# Designing an antibody Fv against an OmpR/PhoB-type domain

The target is an OmpR/PhoB-type domain-containing protein from the Terrabacteria group.

Target sequence (residues cited without a prefix): MFRPEELLARIRVALRRNISEQSLDQAQPIFVNGNLQIDYLANTVFVHGKEVHLTPIEYKLLVVLSKHVGKVLTHNFLLKEVWQTVLQSDVPSLRVFMATLRKKIEEDPANPKYIQTHIRVGYRMLRHVEEE

Starting Fv (heavy chain H: and light chain L:, each numbered sequentially): VH: EVQLVQSGAEVKKPGESLKISCKGSGYSYTFPPIGWVRQMPGKGLEWMGIIFANYGETRYSPSFQGQVTISADKSITTAYLQWSSLKASDTAMYYCARFGKGNPTPALDLWGQGTLVTVSS VL: DIVMTQTPLSSPVTLGQPASISCRSSQSLLDLEGYNHLSWLQQRPGQPPRLLIYEASERASGVPDRFSGSGAGTDFTLKISRVEAEDVGVYYCMQSVDPPYTFGGGTKVEIK

Predicted structure:
């Protein structure tokens, strides 16, 4: 019986091969950034090969960030993309959701590796290369 | 002018269900996130959880997860706190409070008047 | 859970004299954006809590200027420069940096 991490690694290899055969001209449905993986088709998230359960809001935030890696996304942009609102009064709620998202995907939420805060502006997902 | 008005005091027996309410009113009330706080007789304040009704999300303190249900009805700007089976230890004052506007930190800047729940045989 | 420790538990004060309340957290309340998520609440006898101070030092609307907050990180202080009869009650610190949010045990201010 395989451990969950080993099973996920084997599934990942198999999926990568199948995607290569199907999508010579298509974008991959799997996002990879260091140890963070998002399967956009299944709406599933993995960190270090282990599935992480996100609420719908946390998942939407992560997806929006992952589709703009390296770009600073303003508070208003994130509010509009996820909730179609731009009210300044919603920024404190956004911060709560980002904090809980970090607790689920960051090894150390106080020193985040993936989701960088840009003070008074917004957030950015940083690009990483998986160490091997 | 914005107020949080809670439902009236309740006297219940162990094992009964109960749902208490917290209604926001006032010209500019937009249903901000609502937190629930317990205060047992002669004791301090305890965080129970919060509902982000406009975002469809609820967060519970671990001590209260599975013990209560926090819900809302956006159409009447009302949050609820609910027990399926009350215990004598649920006897307390229950407050609702709104997640404030302050930039950028959340603060509970408006509090309901409280709902006293008494559970005794 | 972040533990909030208040001292003193009781603060009897002569009318017109200052009072000082300390709050210490088990972890820093400073967020990644540089704000301290520390609030001070007042609960007068028989009343619901009332926000006095947010962000460690910012007075809430309608709060008299005799109330001031200071501190950062893990150590915070609420001061009342000149205690009035209406200031009798229990004062709580509260952190809102990391769920579940937590309160201090309270400090009773009373006139002696």
């Amino acid at each position: 019986m395989f451990r969950p991490e080993e099973l996920l690694a084997r599934i990942r290899v198999a999926l990568r091969r199948n995607i290569s055969e199907q999508s010579l001209d298509q974008a991959q449905p799997i996002f990879v950034n260091g140890n963070l993986q998002i399967d956009y088709l299944a709406n599933t998230v993995f960190v270090h090969g282990k599935e992480v359960h996100l609420t719908p809001i946390e998942y939407k935030l992560l997806v929006v960030l992952s589709k703009h890696v390296g770009k600073v996304l303003t508070h208003n942009f994130l509010l509009k993309e996820v909730w179609q609102t731009v009210l300044q009064s919603d920024v404190p709620s956004l911060r709560v959701f980002m904090a809980t998202l970090r607790k689920k995907i960051e090894e150390d939420p106080a020193n985040p590796k993936y989701i960088q805060t840009h003070i008074r502006v917004g957030y950015r997902m940083l690009r990483h290369v998986e160490e091997e | 002018e914005v107020q949080l008005v809670q439902s009236g005091a309740e006297v219940k027996k162990p094992g009964e269900s109960l749902k208490i309410s917290c209604k926001g009113s006032g010209y500019s009330y937009t249903f901000p996130p609502i937190g629930w706080v317990r205060q047992m007789p002669g004791k301090g304040l305890e965080w129970m959880g919060i509902i982000f009704a406009n975002y469809g999300e609820t967060r519970y303190s671990p001590s209260f997860q599975g013990q209560v249900t926090i819900s809302a009805d956006k159409s009447i700007t009302t949050a609820y706190l609910q027990w399926s089976s009350l215990k004598a230890s649920d006897t307390a004052m229950y407050y609702c409070a709104r997640f404030g506007k302050g930039n950028p930190t959340p603060a509970l800047d408006l509090w309901g008047q409280g709902t006293l729940v008494t559970v005794s045989s | 859970d972040i533990v909030m420790t208040q001292t003193p538990l009781s603060s009897p004060v002569t009318l017109g004299q200052p009072a000082s309340i300390s709050c210490r957290s088990s972890q820093s309340l400073l967020d990644l954006e540089g704000y301290n998520h520390l609030s001070w609440l007042q609960q007068r006898p028989g009343q619901p809590p009332r926000l006095l101070i947010y962000e460690a030092s910012e007075r809430a609307s309608g709060v008299p200027d005799r109330f001031s907050g200071s501190g950062a990180g893990t150590d915070f202080t609420l001061k009342i420069s000149r205690v009035e009869a209406e200031d009798v009650g229990v004062y709580y610190c509260m952190q809102s940096v990391d769920p579940p949010y937590t309160f201090g045990g309270g400090t009773k201010v009373e006139i002696k």

All structures and binding effects here are computed predictions, untested by experiment.

## CDR-H2 and CDR-L1

Q: Step 1 makes two edits, H:R59->Y and L:L32->W. H:R59 forms a salt bridge with E58, lies against F97 and hydrogen-bonds to T100, while L:L32 rests on R102, A110 and P112. Is the variant predicted to bind more strongly or more weakly than the starting design, our first reference?

A: More weakly, so the reference stays. No reliable pose emerges to explain why. Losing the arginine's charge or crowding the leucine's site could each contribute.

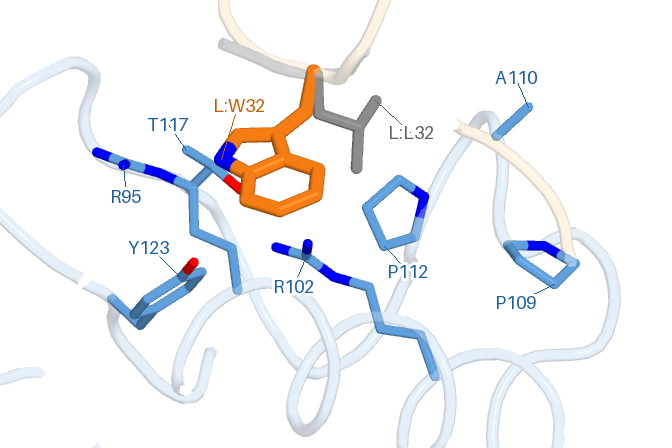
L:L32->W is overlaid on the earlier pose near R102, A110 and P112, with the old side chain gray, the new one orange and target residues blue. These views use one predicted model apiece and draw its polar contacts as dashes; the discussion ignores those that don't recur across predictions.

Q: Step 2 tries H:Y55->H. The tyrosine sits against W83, D90, S93 and F97 and hydrogen-bonds to D90. Is the edit tolerated without loss of predicted affinity?

A: No, predicted affinity is lost, and the edit is dropped. The variant cannot be placed with confidence, but histidine may be too small and polar for this partly aromatic patch.

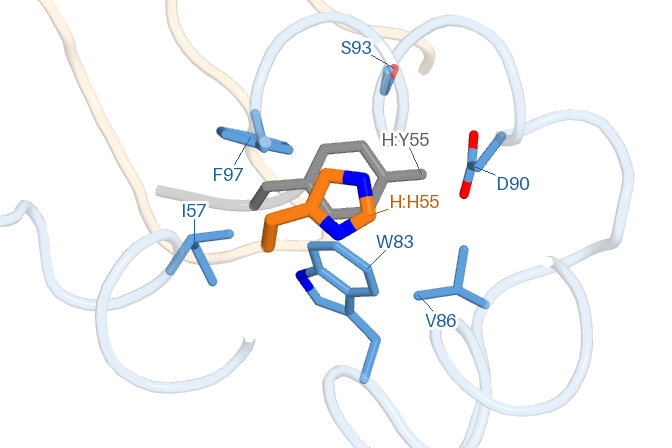
H:Y55->H is shown with W83, D90, S93 and F97.

Q: Step 3 pairs H:Y55->F, which removes the hydroxyl from the ring beside D90, with H:R59->K, at the position touching E58, F97 and T100. What is the expected affinity change?

A: An increase, and this becomes the reference. H:F55 loses the hydrogen bond but keeps its neighbors and adds L79, while H:K59 retains only F97. L:E33 shifts its packing from R95 to I119. A more hydrophobic ring plausibly suits W83 and F97, although this step cannot separate the edits.

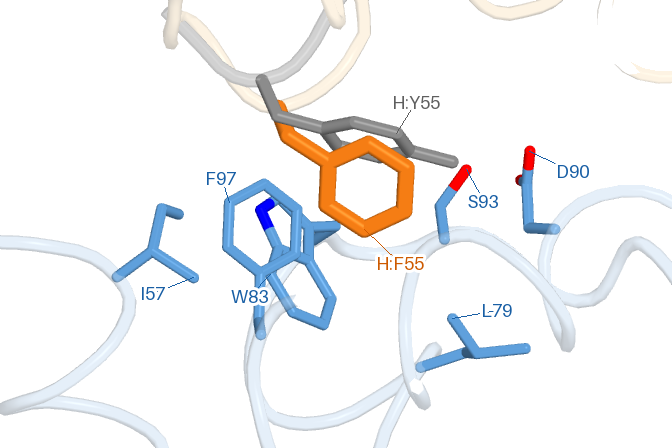
H:Y55->F is shown among L79, W83, D90, S93 and F97.

Q: Step 4 makes H:K59->V, replacing a lysine that leans on F97. Is this likely to make the binder stickier toward the target?

A: No, likely less sticky, so lysine stays. With no dependable pose, the reason is tentative: a short, neutral side chain may reach F97 poorly and offers nothing to the acidic E58.

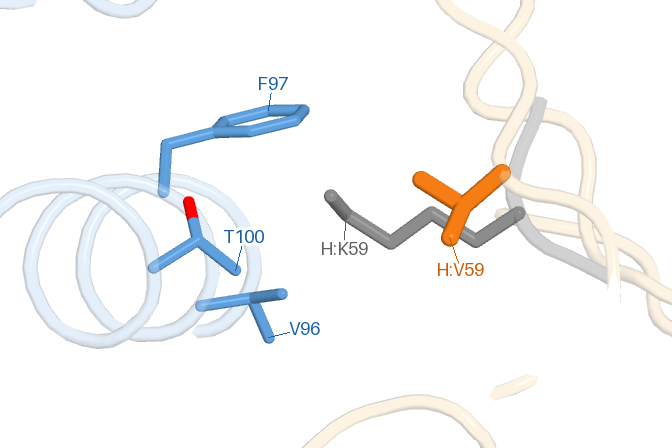
H:K59->V appears beside V96, F97 and T100.

## Around the helix bearing P92, S93 and F97

Q: Step 5 introduces H:P106->L in CDR-H3, where the proline rests on P92. Which better describes the prediction: a stronger binder than the reference, or a weaker one?

A: A stronger binder, and the edit is carried forward. Leucine still contacts P92. Elsewhere, H:F55 gains a backbone hydrogen bond to W83 and L:P99 meets V96. Leucine may fit the nonpolar helix surface better or let the loops settle differently.

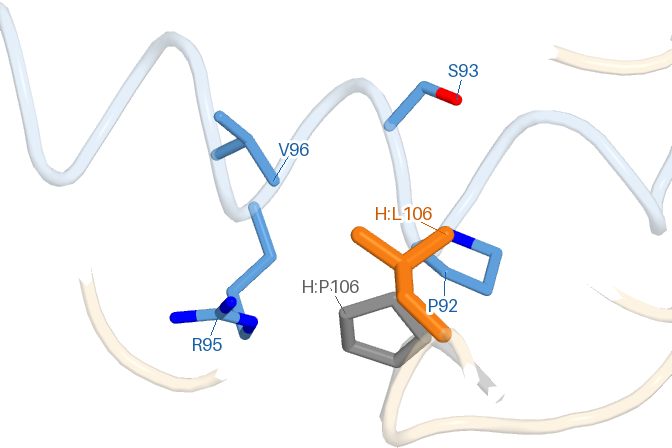
H:P106->L is shown with P92, S93, R95 and V96.

Q: Step 6 combines H:F52->Y and L:Y35->P. H:F52 lies against S93, V96 and F97, while L:Y35 only grazes R120. Is the pair tolerated without loss of modeled affinity?

A: No, modeled affinity falls, and neither edit is kept. H:Y52 holds S93 and F97 but loses V96, L:P35 makes no lasting contact, and the H:F55 backbone bond to W83 disappears. The hydroxyl may be awkward here, or proline may distort CDR-L1.

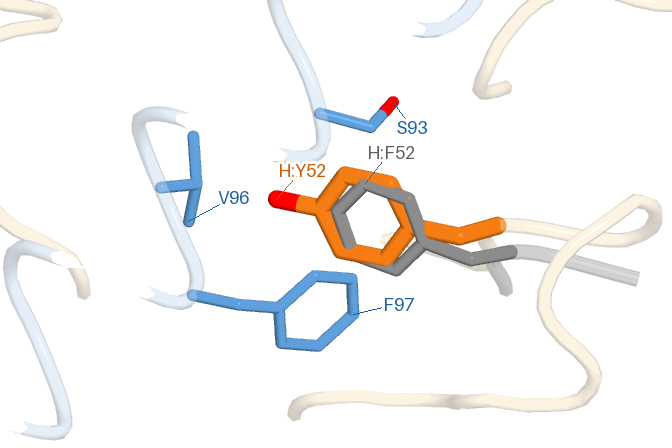
H:F52->Y appears with S93, V96 and F97.

Q: Step 7 makes H:P33->S in CDR-H1 together with H:F55->H. The proline brushes S93, and the phenylalanine contacts L79, W83, D90, S93 and F97. What is the expected affinity change?

A: A large decrease, leaving the reference unchanged. No trustworthy pose is available. The result agrees with step 2 in suggesting that histidine suits this patch poorly, though losing the proline may add to the cost.

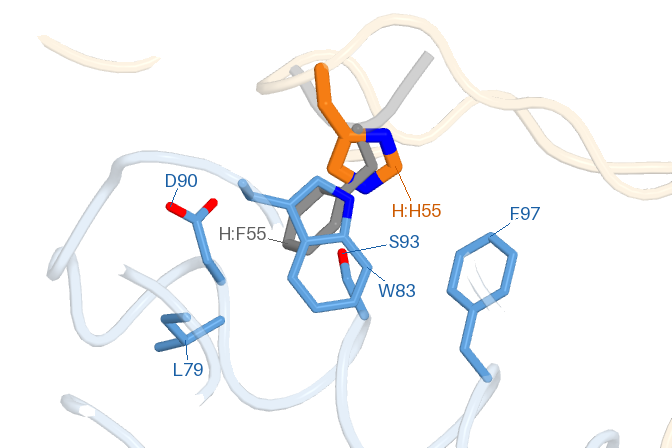
H:F55->H is shown among L79, W83, D90, S93 and F97.

Q: Step 8 brings together H:N54->K, H:K59->R and L:V97->K. H:N54 skims W83, H:K59 touches F97, and L:V97 has no consistent target contact. Are these edits likely to make the binder stickier?

A: Yes, likely stickier, and all three enter the reference. H:K54 lies against D90 and forms a salt bridge with it. H:R59 keeps F97 and recovers its bonds to E58 and T100, while L:K97 finds no steady partner. The H:F55 backbone bond and the L:P99 contact with V96 are lost. The two new charge pairs probably outweigh those losses, but no single edit can be credited.

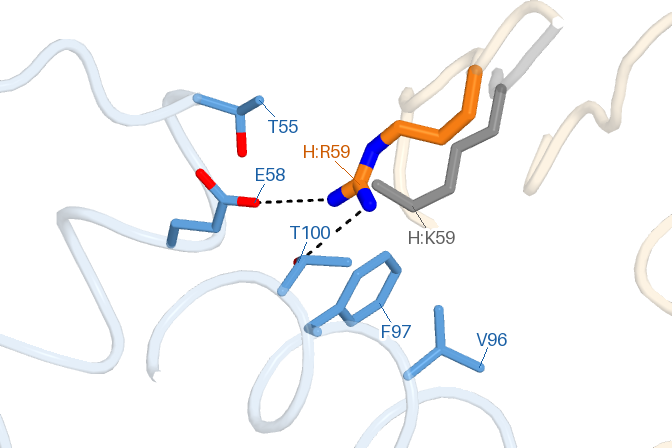
H:K59->R is shown with E58, F97 and T100.

## The light-chain loops and CDR-H3

Q: Step 9 tries H:N103->G with L:L32->P. H:N103 lightly touches P92, and L:L32 sits against R102, A110 and P112. Is the variant predicted to be a stronger binder than the reference, or a weaker one?

A: A weaker one, so it is set aside. H:G103 only grazes P92 and R95, and L:P32 makes faint contact with R102, P109, A110 and P112. Loss of the leucine's packing is a plausible cause, although glycine could also loosen CDR-H3.

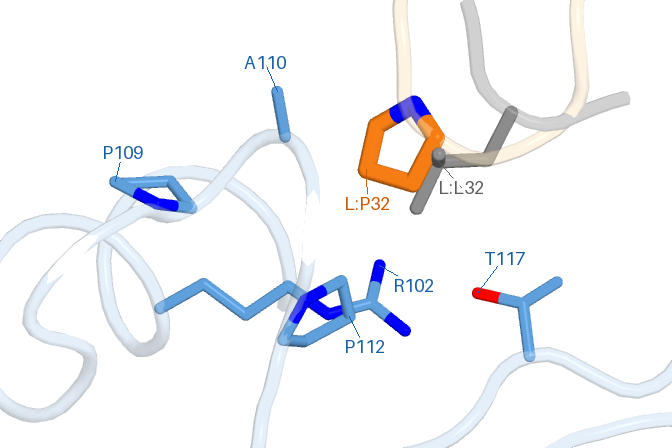
L:L32->P appears near R102, P109, A110 and P112.

Q: Step 10 makes L:Y35->A and L:D98->N. In the reference, these residues have only marginal contact with R120 and K103, respectively. Are the edits tolerated without loss of predicted affinity?

A: No, predicted affinity drops, and the reference stands. L:A35 has no stable contact, and L:N98 brushes A99. L:P99 regains V96, but H:K54 loses its packing against D90 and L:L32 loses A110. Removing a negative charge near K103 may matter, though that edit is not tested alone.

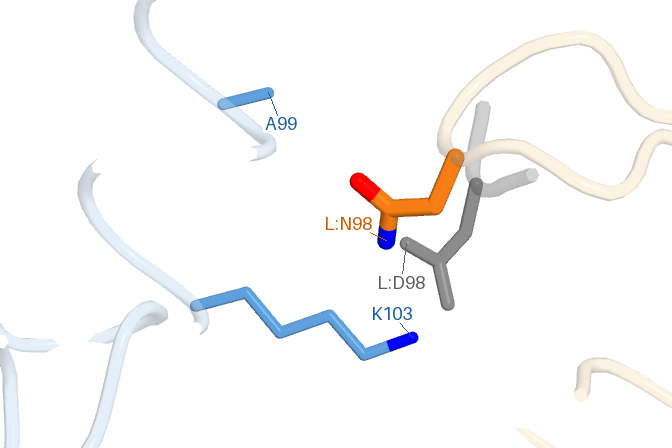
L:D98->N is shown beside A99 and K103.

## The heavy chain near D90 and S93

Q: Step 11 makes H:P33->N, replacing the proline that just reaches S93. What is the expected affinity change?

A: A decrease, so proline stays. Asparagine gains a hydrogen bond to S93, so the contacts do not explain the result. Proline's rigidity may help shape CDR-H1, which would also fit step 7.

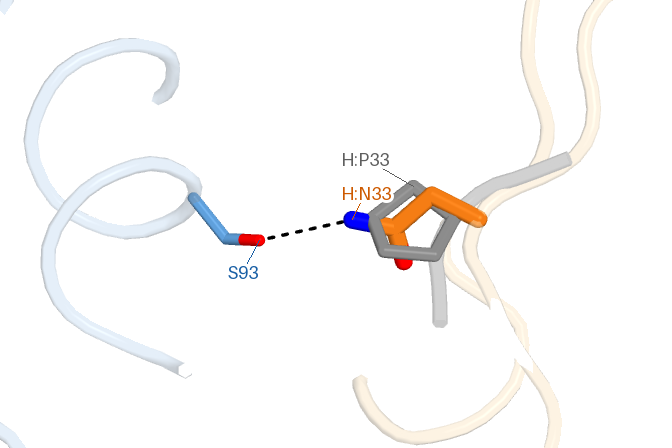
H:P33->N appears next to S93.

Q: Step 12 tries H:F55->Y, returning a hydroxyl to the ring that contacts W83, D90, S93 and F97. Is this likely to make the binder stickier?

A: No, likely less sticky, and phenylalanine is retained. Tyrosine keeps those neighbors and hydrogen-bonds to D90, while H:K54 stops packing against D90. The new bond may not repay the cost of partly burying a hydroxyl and disturbing the lysine.

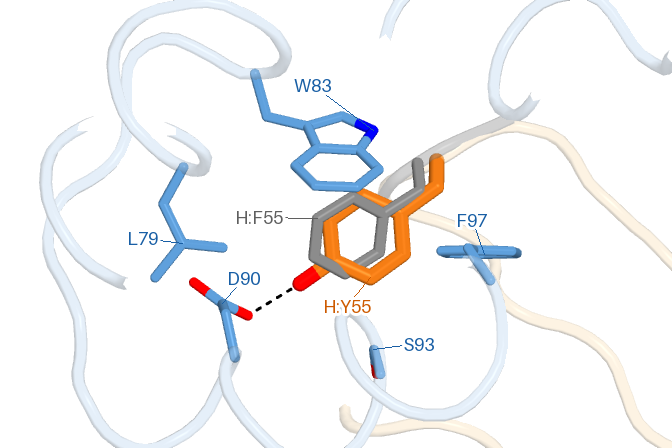
H:F55->Y is shown with W83, D90, S93 and F97.

## Across the site, from R95 and R120 to I57

Q: Step 13 combines H:N103->T and L:Y35->D. The old residues make only glancing contact, with P92 and R120 respectively. Which better describes the prediction: a stronger binder than the reference, or a weaker one?

A: A stronger binder, and both edits are kept. H:T103 still only skims P92, whereas L:D35 and the nearby L:D31 both gain salt bridges to R95. A more acidic CDR-L1 probably complements this basic patch, although a contribution from threonine cannot be excluded.

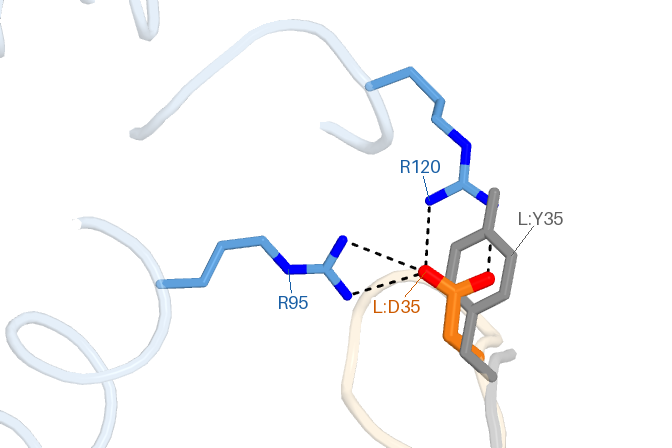
L:Y35->D appears with R95 and R120.

Q: Step 14 introduces L:P99->F in CDR-L3. The proline rests on T100, and its backbone hydrogen-bonds to K103. Is the edit tolerated without loss of modeled affinity?

A: Yes, and modeled affinity even improves, making this the reference. L:F99 covers both V96 and T100, and H:E57 gains contact with F97. The backbone bond to K103 goes, as does the H:R59 bond to T100. Burying more nonpolar surface likely outweighs these losses.

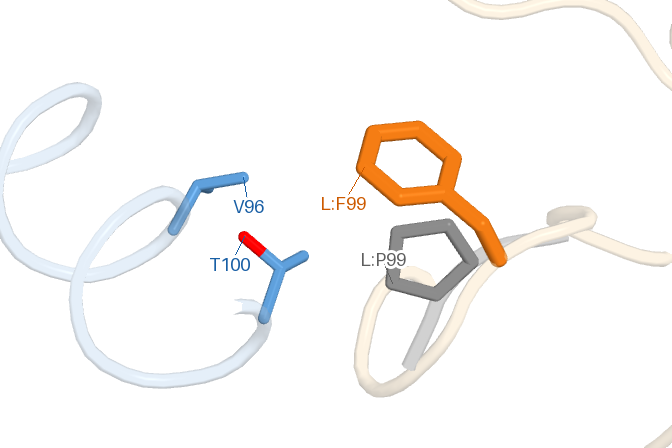
L:P99->F is shown beside V96 and T100.

Q: Step 15 pairs H:E57->Y with L:D35->Q. H:E57 hydrogen-bonds to T55 and the I57 backbone and lies against I57 and F97. L:D35 now forms salt bridges with both R95 and R120. What is the expected affinity change?

A: A decrease, so both edits are dropped. H:Y57 keeps the packing without the hydrogen bonds, and L:Q35 has no steady partner. H:F52 gains V96, but the salt bridges from H:R59 to E58 and from L:D31 to R95 vanish. Losing either carboxylate could unsettle the polar contacts around it.

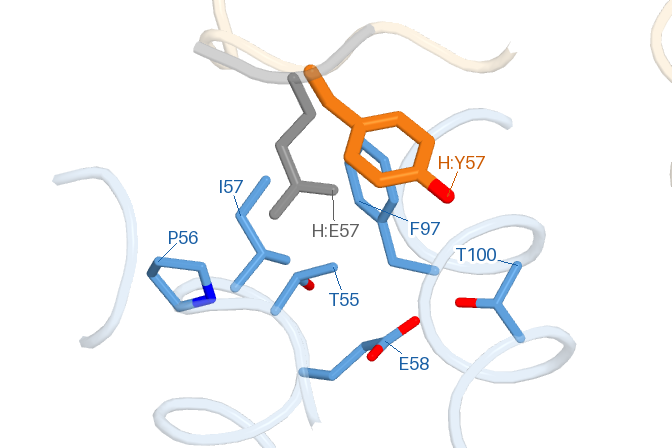
H:E57->Y appears among T55, I57, E58 and F97.

## The whole interface

The best design is the reference from step 14, predicted to bind far better than the start. It carries H:N54->K, H:Y55->F, H:N103->T, H:P106->L, L:Y35->D, L:V97->K and L:P99->F.

Final sequence: VH: EVQLVQSGAEVKKPGESLKISCKGSGYSYTFPPIGWVRQMPGKGLEWMGIIFAKFGETRYSPSFQGQVTISADKSITTAYLQWSSLKASDTAMYYCARFGKGTPTLALDLWGQGTLVTVSS VL: DIVMTQTPLSSPVTLGQPASISCRSSQSLLDLEGDNHLSWLQQRPGQPPRLLIYEASERASGVPDRFSGSGAGTDFTLKISRVEAEDVGVYYCMQSKDFPYTFGGGTKVEIK

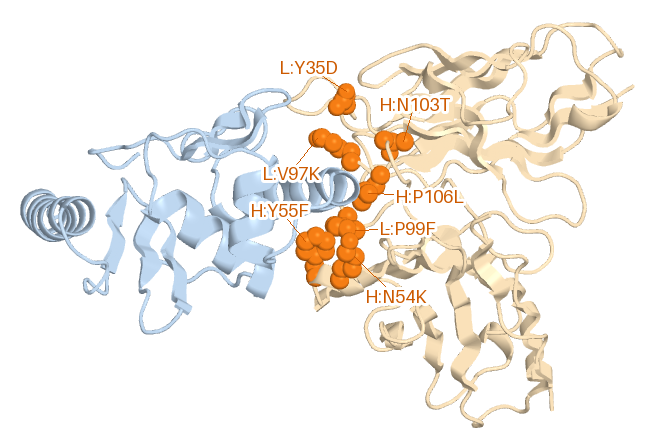
The final complex shows the target in pale blue and the binder in pale orange, with side chains that differ from the start as orange spheres.

The predictions favor a hydrophobic center: H:F52 and H:F55 over S93 and F97, with H:F55 also meeting W83, H:L106 on P92 and V96, and L:F99 on V96 and T100. To one side, L:L32 covers R102, A110 and P112.

Around that center they favor complementary charges, though this evidence comes mostly from combined edits. Basic H:K54 and H:R59 pair with D90 and E58. Acidic L:D31, L:E33 and L:D35 gather at R95, the latter two also reaching R120, and L:D98 pairs with K103. Hydrogen bonds link H:E57 to T55 and the I57 backbone, and the H:P104 backbone to R95.

They disfavor histidine or tyrosine in place of H:F55, valine at H:59 and asparagine in place of H:P33. Variants that replace L:L32 or neutralize interface acids also fare worse, always alongside another edit. An extra hydrogen bond does not by itself improve predicted binding here, so it should be weighed against the packing or loop rigidity it may cost.